User: The target is a MarR family DNA-binding transcriptional regulator from Sphingomicrobium, possibly just one domain of it.

Target sequence: MGVNSSGEVIRLDGFLPYKLILLADRLSRRITSIAREEGDLTLSEWRVMAAVADRPGRTANEVVAITPMDKGVVSRSVRTLIDRGLLRREASDADGRLAHLYLTDAGGSAYEAVASKILLVDRQVREALPEEGYGAIEKGLDEMLRTLR

Starting minibinder: MSEKEEEIREKLEFIKRMLGDIMISLDDEEVYYERDEGNPENRIQLKIVRAKQPVVDKQYDIVEALLEAL

Here is the predicted structure of the unmutated complex.
């Protein structure tokens, strides 16, 4: 099925933005499954933990800034993770009404269990692509993200 | 989507952002007051924060449900 002669129809199987949406959906489902099976974590909880592992000491607003989650989702996920003993909060020395987030030892262990399986998925994708293909995709995605901020 | 429906959606999204701001602010206040529970004023404020959190959470859920219905 292709674009008709008037150019009014987007051919979905040859349209990069649609392929990116499909890929994002498939990755999200795979990560959700891994997070649940390996860490008993929701996708939102996993994303919070990953943001904190990436930079220990992030505030909740800093987590919101680098994830596709809104503030309410982040707030609830942080509370759940603290209640489970996977995350902890420390009041800022510079601003006592600002809390910094850290993984606990148990949180670090849960993070590693999930992350190790997610890295296998990344390796799968990397190995399915030609050597130059992965780098080109990375560059293209970075450019698209900057353009669509 | 009608002009009216779009306007309602925009207002609901704004309210949702404000509620999210309040949720994070309450979470940070909780940490602040937990630092010194020996201070009686902090114990009172901590009880107030913890009473507000479920109310704000429910309001956020209501707004999300309304947006989903649109």
């Amino acid at each position: 099925m292709g674009v008709n002669s008037s150019g009014e129809v987007i051919r979905l199987d040859g349209f990069l933005p649609y392929k990116l949406i499909l890929l994002a959906d498939r990755l999200s489902r795979r990560i959700t499954s891994i997070a649940r099976e390996e860490g008993d974590l929701t996708l939102s909880e996993w994303r919070v933990m990953a943001a904190v592992a990436d930079r220990p000491g992030r505030t909740a607003n800093e987590v919101v800034a680098i994830t596709p989650m809104d503030k309410g989702v982040v707030s609830r996920s942080v509370r759940t993770l603290i209640d489970r003993g996977l995350l902890r909060r420390e009041a800022s020395d510079a601003d006592g009404r600002l809390a910094h987030l850290y993984l606990t030892d148990a949180g670090g262990s849960a993070y590693e269990a999930v992350a190790s399986k997610i890295l296998l998925v990344d390796r799968q994708v990397r190995e399915a692509l030609p050597e130059e293909g992965y780098g080109a995709i990375e560059k293209g995605l970075d450019e698209m993200l900057r353009t669509l901020r | 989507m009608s002009e009216k429906e779009e306007e309602i959606r925009e207002k609901l999204e704004f309210i949702k952002r404000m509620l999210g701001d309040i949720m994070i602010s309450l979470d940070d206040e909780e940490v602040y007051y937990e630092r010194d529970e020996g201070n009686p004023e902090n114990r009172i404020q901590l009880k107030i924060v913890r009473a507000k959190q479920p109310v704000v959470d429910k309001q956020y859920d209501i707004v999300e449900a309304l947006l989903e219905a649109l």

What is the site like?

Advisor: It is rich in positive charge. The target's helices present Lys71, Arg76 and Arg79, a strand carries Arg89, and loops add Arg97 and the acidic Asp70 and Asp93. The binder meets it with two helices. All structures and binding effects here are computed, not measured.

User: The starting design is our reference. What do I24K and D57E do to it?

Advisor: The variant scores far below the reference and has no reliable placement. Binder Ile24 originally rests against target Ala60, Asn61 and Lys71, while binder Asp57 pairs with target Arg79. A lysine beside Lys71 may be repelled, but the longer acid could also fit poorly.

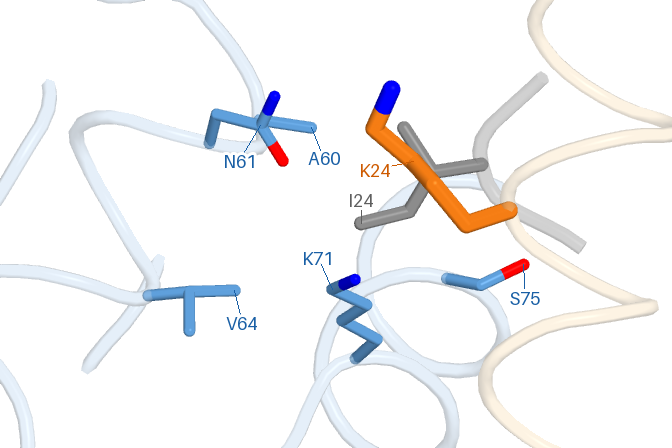
I24K near target Ala60, Asn61 and Lys71, with the old side chain gray, the new one orange and target residues blue. The close-ups each come from a single predicted structure, whose polar contacts are dashed; some don't hold up in repeat predictions, and the text doesn't count them.

User: What about D21R?

Advisor: Predicted affinity is essentially unchanged. Arginine still touches target Lys71 but loses the aspartate's salt bridge, suggesting that this pairing contributes little.

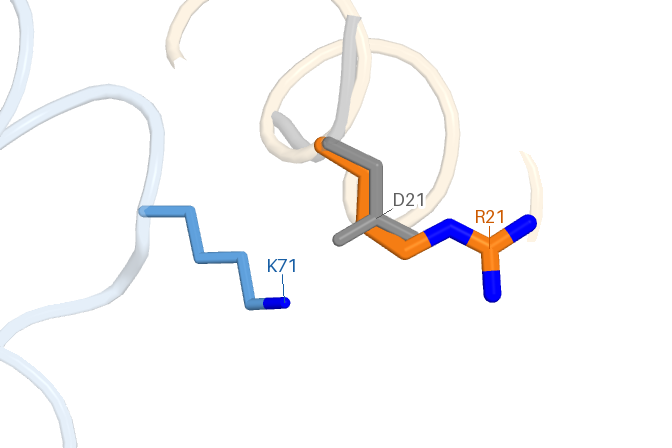
D21R beside target Lys71.

User: And Y32E, R35Q, D57Y and E64H together?

Advisor: Predicted affinity falls steeply. Binder Tyr57 lies against target Arg79 without the former salt bridge, and Glu32 keeps target Arg97 but loses Gly96. Binder Gln35 gains a hydrogen bond to Gly96's backbone, and His64 ends a like-charge encounter with target Asp70. Losing the acid at 57 is one plausible cause.

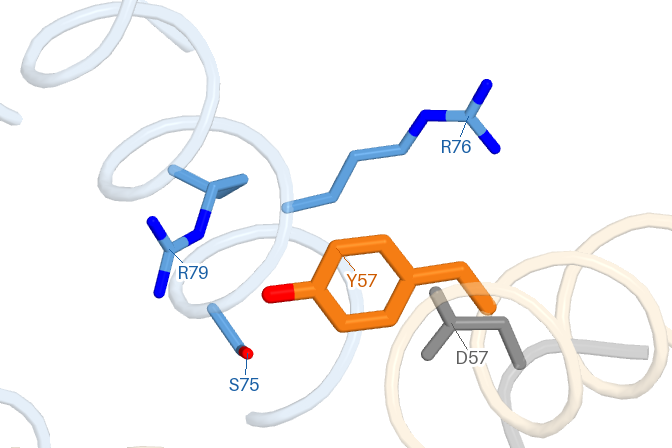
D57Y with target Ser75, Arg76 and Arg79.

User: How do D21G and E68N fare?

Advisor: This variant scores above the reference and replaces it. Binder Gly21 only grazes target Lys71, again suggesting that the old salt bridge is dispensable. Position 68 has no lasting target contact either way, so the contacts leave the gain unexplained.

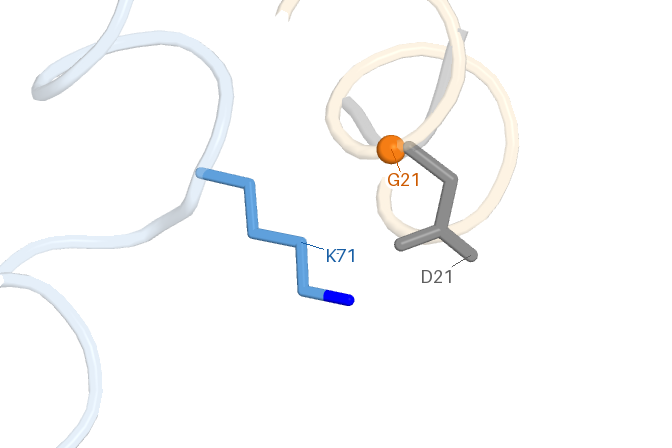
D21G beside target Lys71.

User: What happens with Q53F?

Advisor: It is predicted to weaken binding. The ring presses against target Arg79, which the glutamine only brushed. Binder Asp57 switches its salt bridge from Arg79 to target Arg76, and binder Asp27 loses packing against Arg79. Despite new contacts elsewhere, the ring seems to disturb a better arrangement.

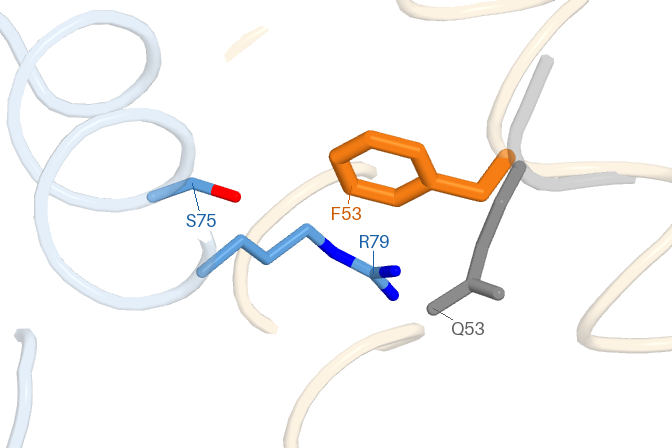
Q53F near target Ser75 and Arg79.

User: Suppose we make K16R, D27H, D28Q and D57T.

Advisor: The score drops far below the reference, and docking is uncertain. The variant removes binder Asp27 and Asp57, both salt-bridged to target Arg79, which may be the main cost. It also alters the residues meeting target Asp70 and Leu98.

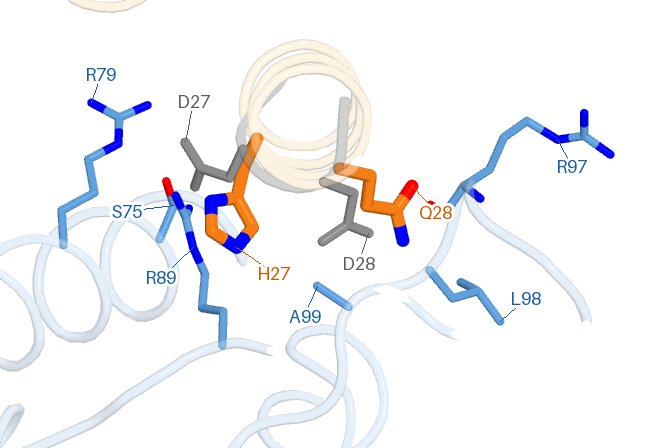
D27H and D28Q laid onto the earlier design's pose, near target Arg79, Arg89 and Leu98.

User: What of M23R, E30T, R35K and Q53M?

Advisor: Predicted affinity falls sharply, with no dependable pose. Binder Met23 normally nestles against target Gly72, Ser75 and Arg76, where another positive charge is probably unwelcome. Threonine also cannot reproduce binder Glu30's salt bridge to target Arg89. No single change can be blamed.

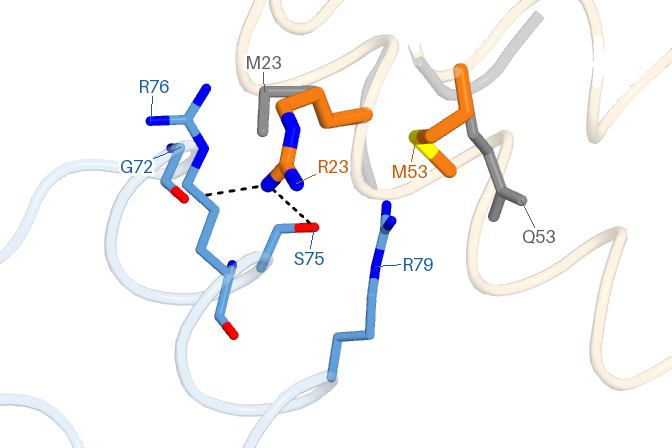
M23R and Q53M near target Gly72, Ser75, Arg76 and Arg79.

User: How about E3P, R17D, R43Q and Q59K?

Advisor: Predicted affinity rises, and all four carry forward into the reference. Binder Arg17 only skimmed target Lys71, whereas Asp17 packs against it and forms a salt bridge. Turning like charges into opposite ones plausibly helps, though it is not tested alone. The other three positions make no lasting target contact.

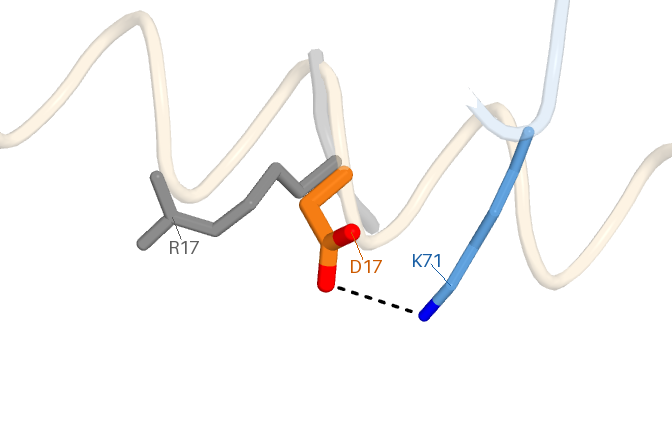
R17D beside target Lys71.

User: What do E29P and D61Q do?

Advisor: They are predicted to weaken binding greatly, leaving the pose unresolved. Proline may distort the binder's first helix near target Arg97, and neutral glutamine cannot keep binder Asp61's salt bridge to target Arg76. Either could be responsible.

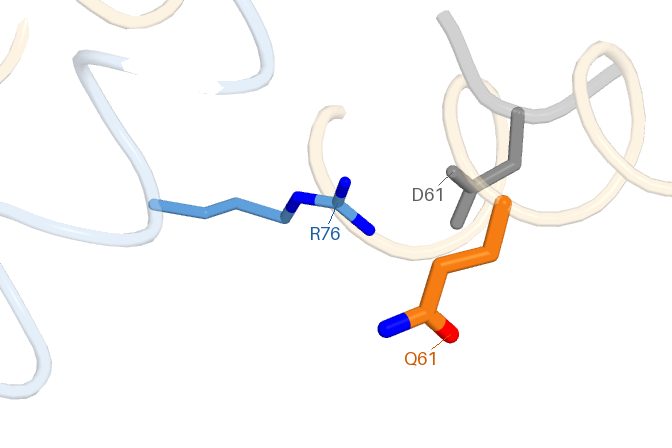
D61Q beside target Arg76.

User: And M23Y, D57N, Y60E and D61Q?

Advisor: This variant scores far below the reference, without a trustworthy placement. It neutralizes the acids facing target Arg76 and Arg79 and puts a ring where binder Met23 fitted. Binder Tyr60, which hydrogen-bonds to target Asp70 and covers Gly72, becomes an acid that Asp70 would probably repel.

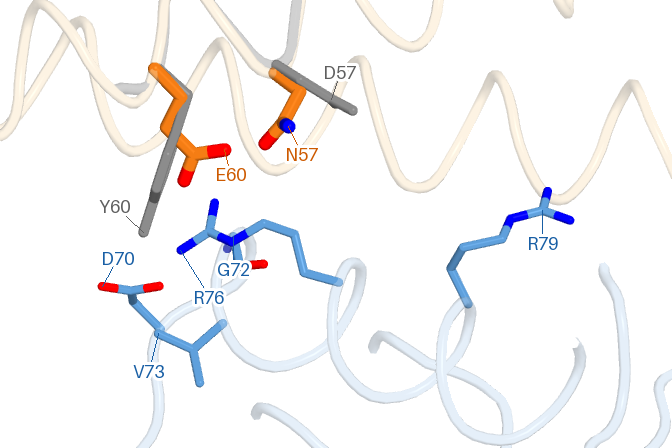
Y60E and D57N near target Asp70, Gly72, Arg76 and Arg79.

User: Where do K16R, D17W, E30D and Y60R leave us?

Advisor: Far below the reference in score, with the binder's position uncertain. Tryptophan removes the acid paired with target Lys71, and arginine replaces the ring against target Gly72. Binder Asp30 keeps its charge but may be too short for target Arg89, while Arg16 could still attract target Asp70.

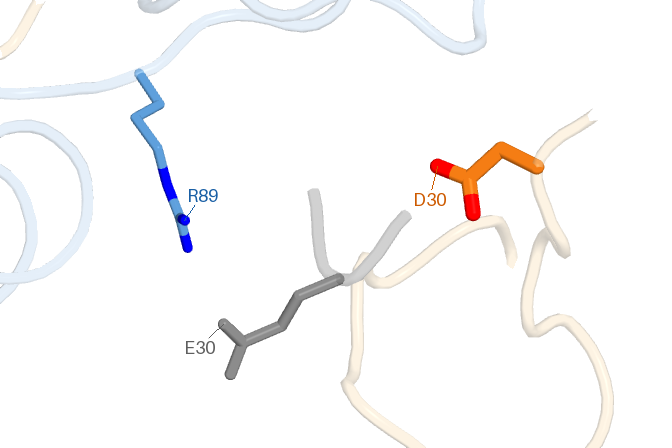
E30D laid onto the earlier design's pose, beside target Arg89.

User: What about D27H alone?

Advisor: Predicted affinity falls a long way. Binder Asp27 hydrogen-bonds to target Ser75 and forms a salt bridge with Arg79. Histidine loses both, engaging target Arg89 instead. This isolated change argues that a compact acid matters here.

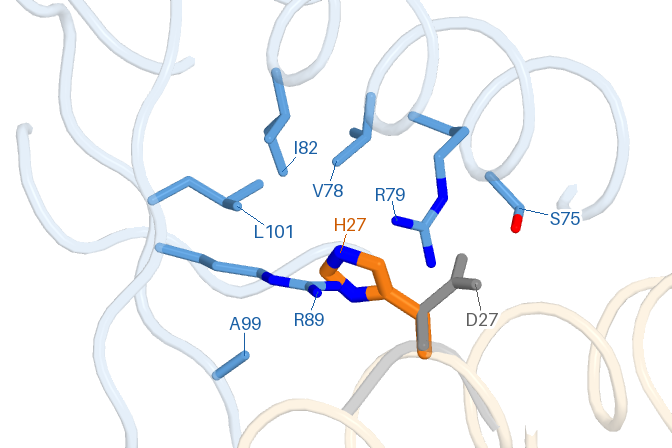
D27H among target Ser75, Arg79 and Arg89.

User: How do G20N and E30D compare?

Advisor: The pair is predicted to weaken binding severely, and no convincing pose emerges. Binder Gly20 sits just off target Lys71 and Gly72, perhaps leaving no room for a side chain. The shorter acid facing target Arg89 is again an alternative explanation.

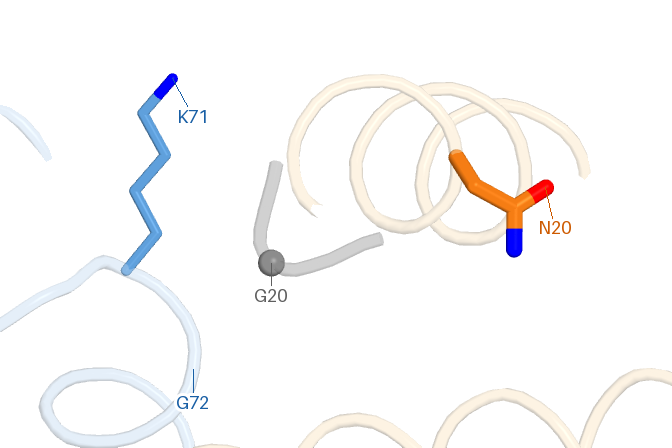
G20N laid onto the earlier design's pose, near target Lys71 and Gly72.

User: What comes of I24M, Y32H, Q53N and D57G?

Advisor: They score far below the reference. Binder Met24 keeps the isoleucine's contacts and adds target Val64, His32 trades target Arg97 for a hydrogen bond to Gly96's backbone, and Asn53 remains peripheral. Binder Gly57 retains the backbone hydrogen bond to target Arg76 but loses the Arg79 salt bridge, a plausible source of the decline.

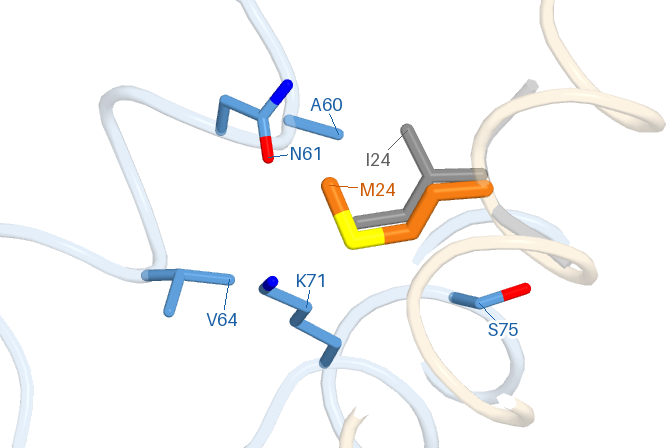
I24M near target Ala60, Asn61, Val64 and Lys71.

User: And V31A?

Advisor: It is predicted to strengthen binding and becomes the reference. Binder Val31 touches target Arg89, Glu90, Ala91 and Ala99, while alanine keeps only Arg89. However, binder Asp28 now hydrogen-bonds to Ala99's backbone, and binder Arg35 gains a salt bridge with target Asp93. Less bulk may let the helix settle better against the strands.

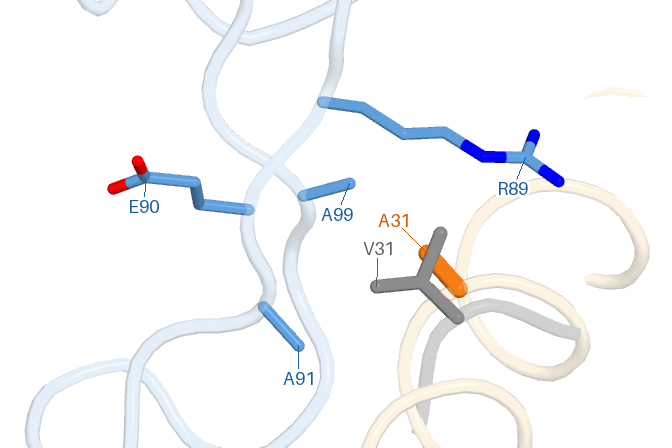
V31A facing target Arg89, Glu90, Ala91 and Ala99.

User: What do D17E and D28N bring?

Advisor: The score stays level, so the reference stands. Binder Glu17 preserves the salt bridge to target Lys71. Binder Asn28 shifts its hydrogen bond from the backbone of target Ala99 to that of Arg97, while binder Tyr32 and Tyr33 lose Arg97. Gains and losses may cancel.

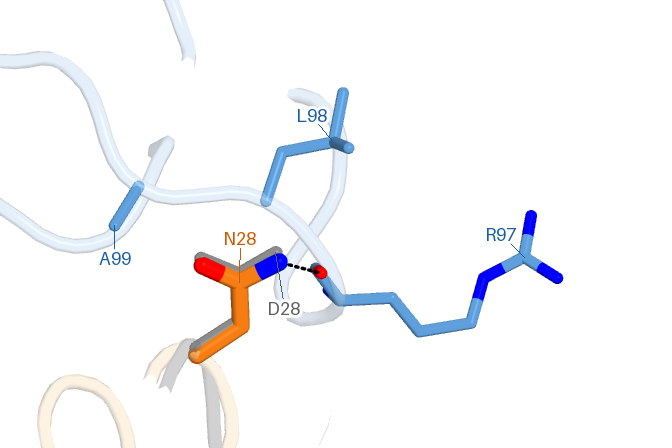
D28N near target Arg97, Leu98 and Ala99.

User: What if D28N comes with K16R?

Advisor: Predicted affinity holds steady, and neither is kept. Binder Asn28 makes the same exchange. Binder Arg16 only brushes target Asp70, suggesting that the lysine's salt bridge is not essential.

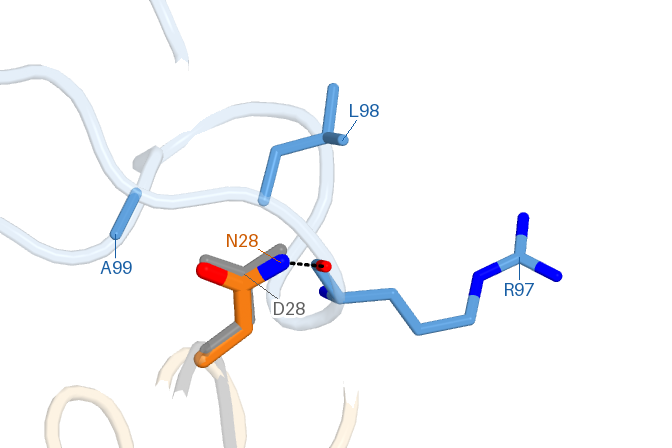
D28N with target Arg97, Leu98 and Ala99.

User: And K4E, M18K, R35K and N39S?

Advisor: The variant scores about even with the reference, which stays. Like the arginine, binder Lys35 touches target Ala91 and pairs with Asp93. The other positions have no persistent target contact.

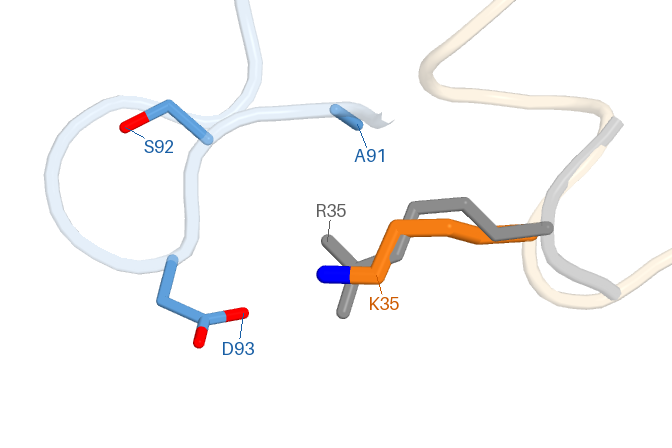
R35K near target Ala91, Ser92 and Asp93.

User: Which design is best overall?

Advisor: The one carrying E3P, R17D, D21G, V31A, R43Q, Q59K and E68N. It scores far above the start, with a confidently predicted interface.

Final sequence: MSPKEEEIREKLEFIKDMLGGIMISLDDEEAYYERDEGNPENQIQLKIVRAKQPVVDKKYDIVEALLNAL

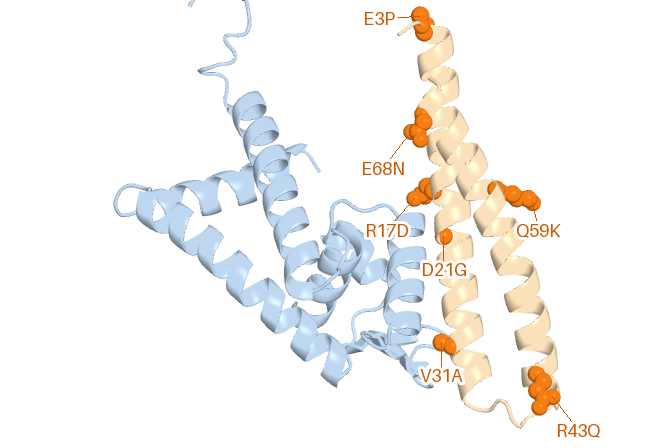
The final complex, with the target pale blue, the binder pale orange and side chains that differ from the start as orange spheres.

User: So what does this target want from a binder?

Advisor: The predictions favor acids facing its positive side chains. The clearest case is binder Asp27, against target Ser75 and Arg79. Combined changes also support an acid at binder 17 for Lys71, Glu30 for Arg89, Asp57 for Arg79 and Asp61 for Arg76. Either arginine or lysine at binder 35 suits target Asp93.

Among these charges, the favored binder keeps hydrophobic Met23 and Ile24 against the target's helices, Tyr60 by Asp70 and Gly72, and Tyr32 and Tyr33 by Arg97. At binder 31, alanine is preferred to valine.

The predictions argue most directly against histidine at binder 27 and phenylalanine at 53. Less certainly, avoid positive charge at 23 or 24, added bulk at 20, proline at 29, a shorter acid at 30, and replacing the acids at 57 and 61.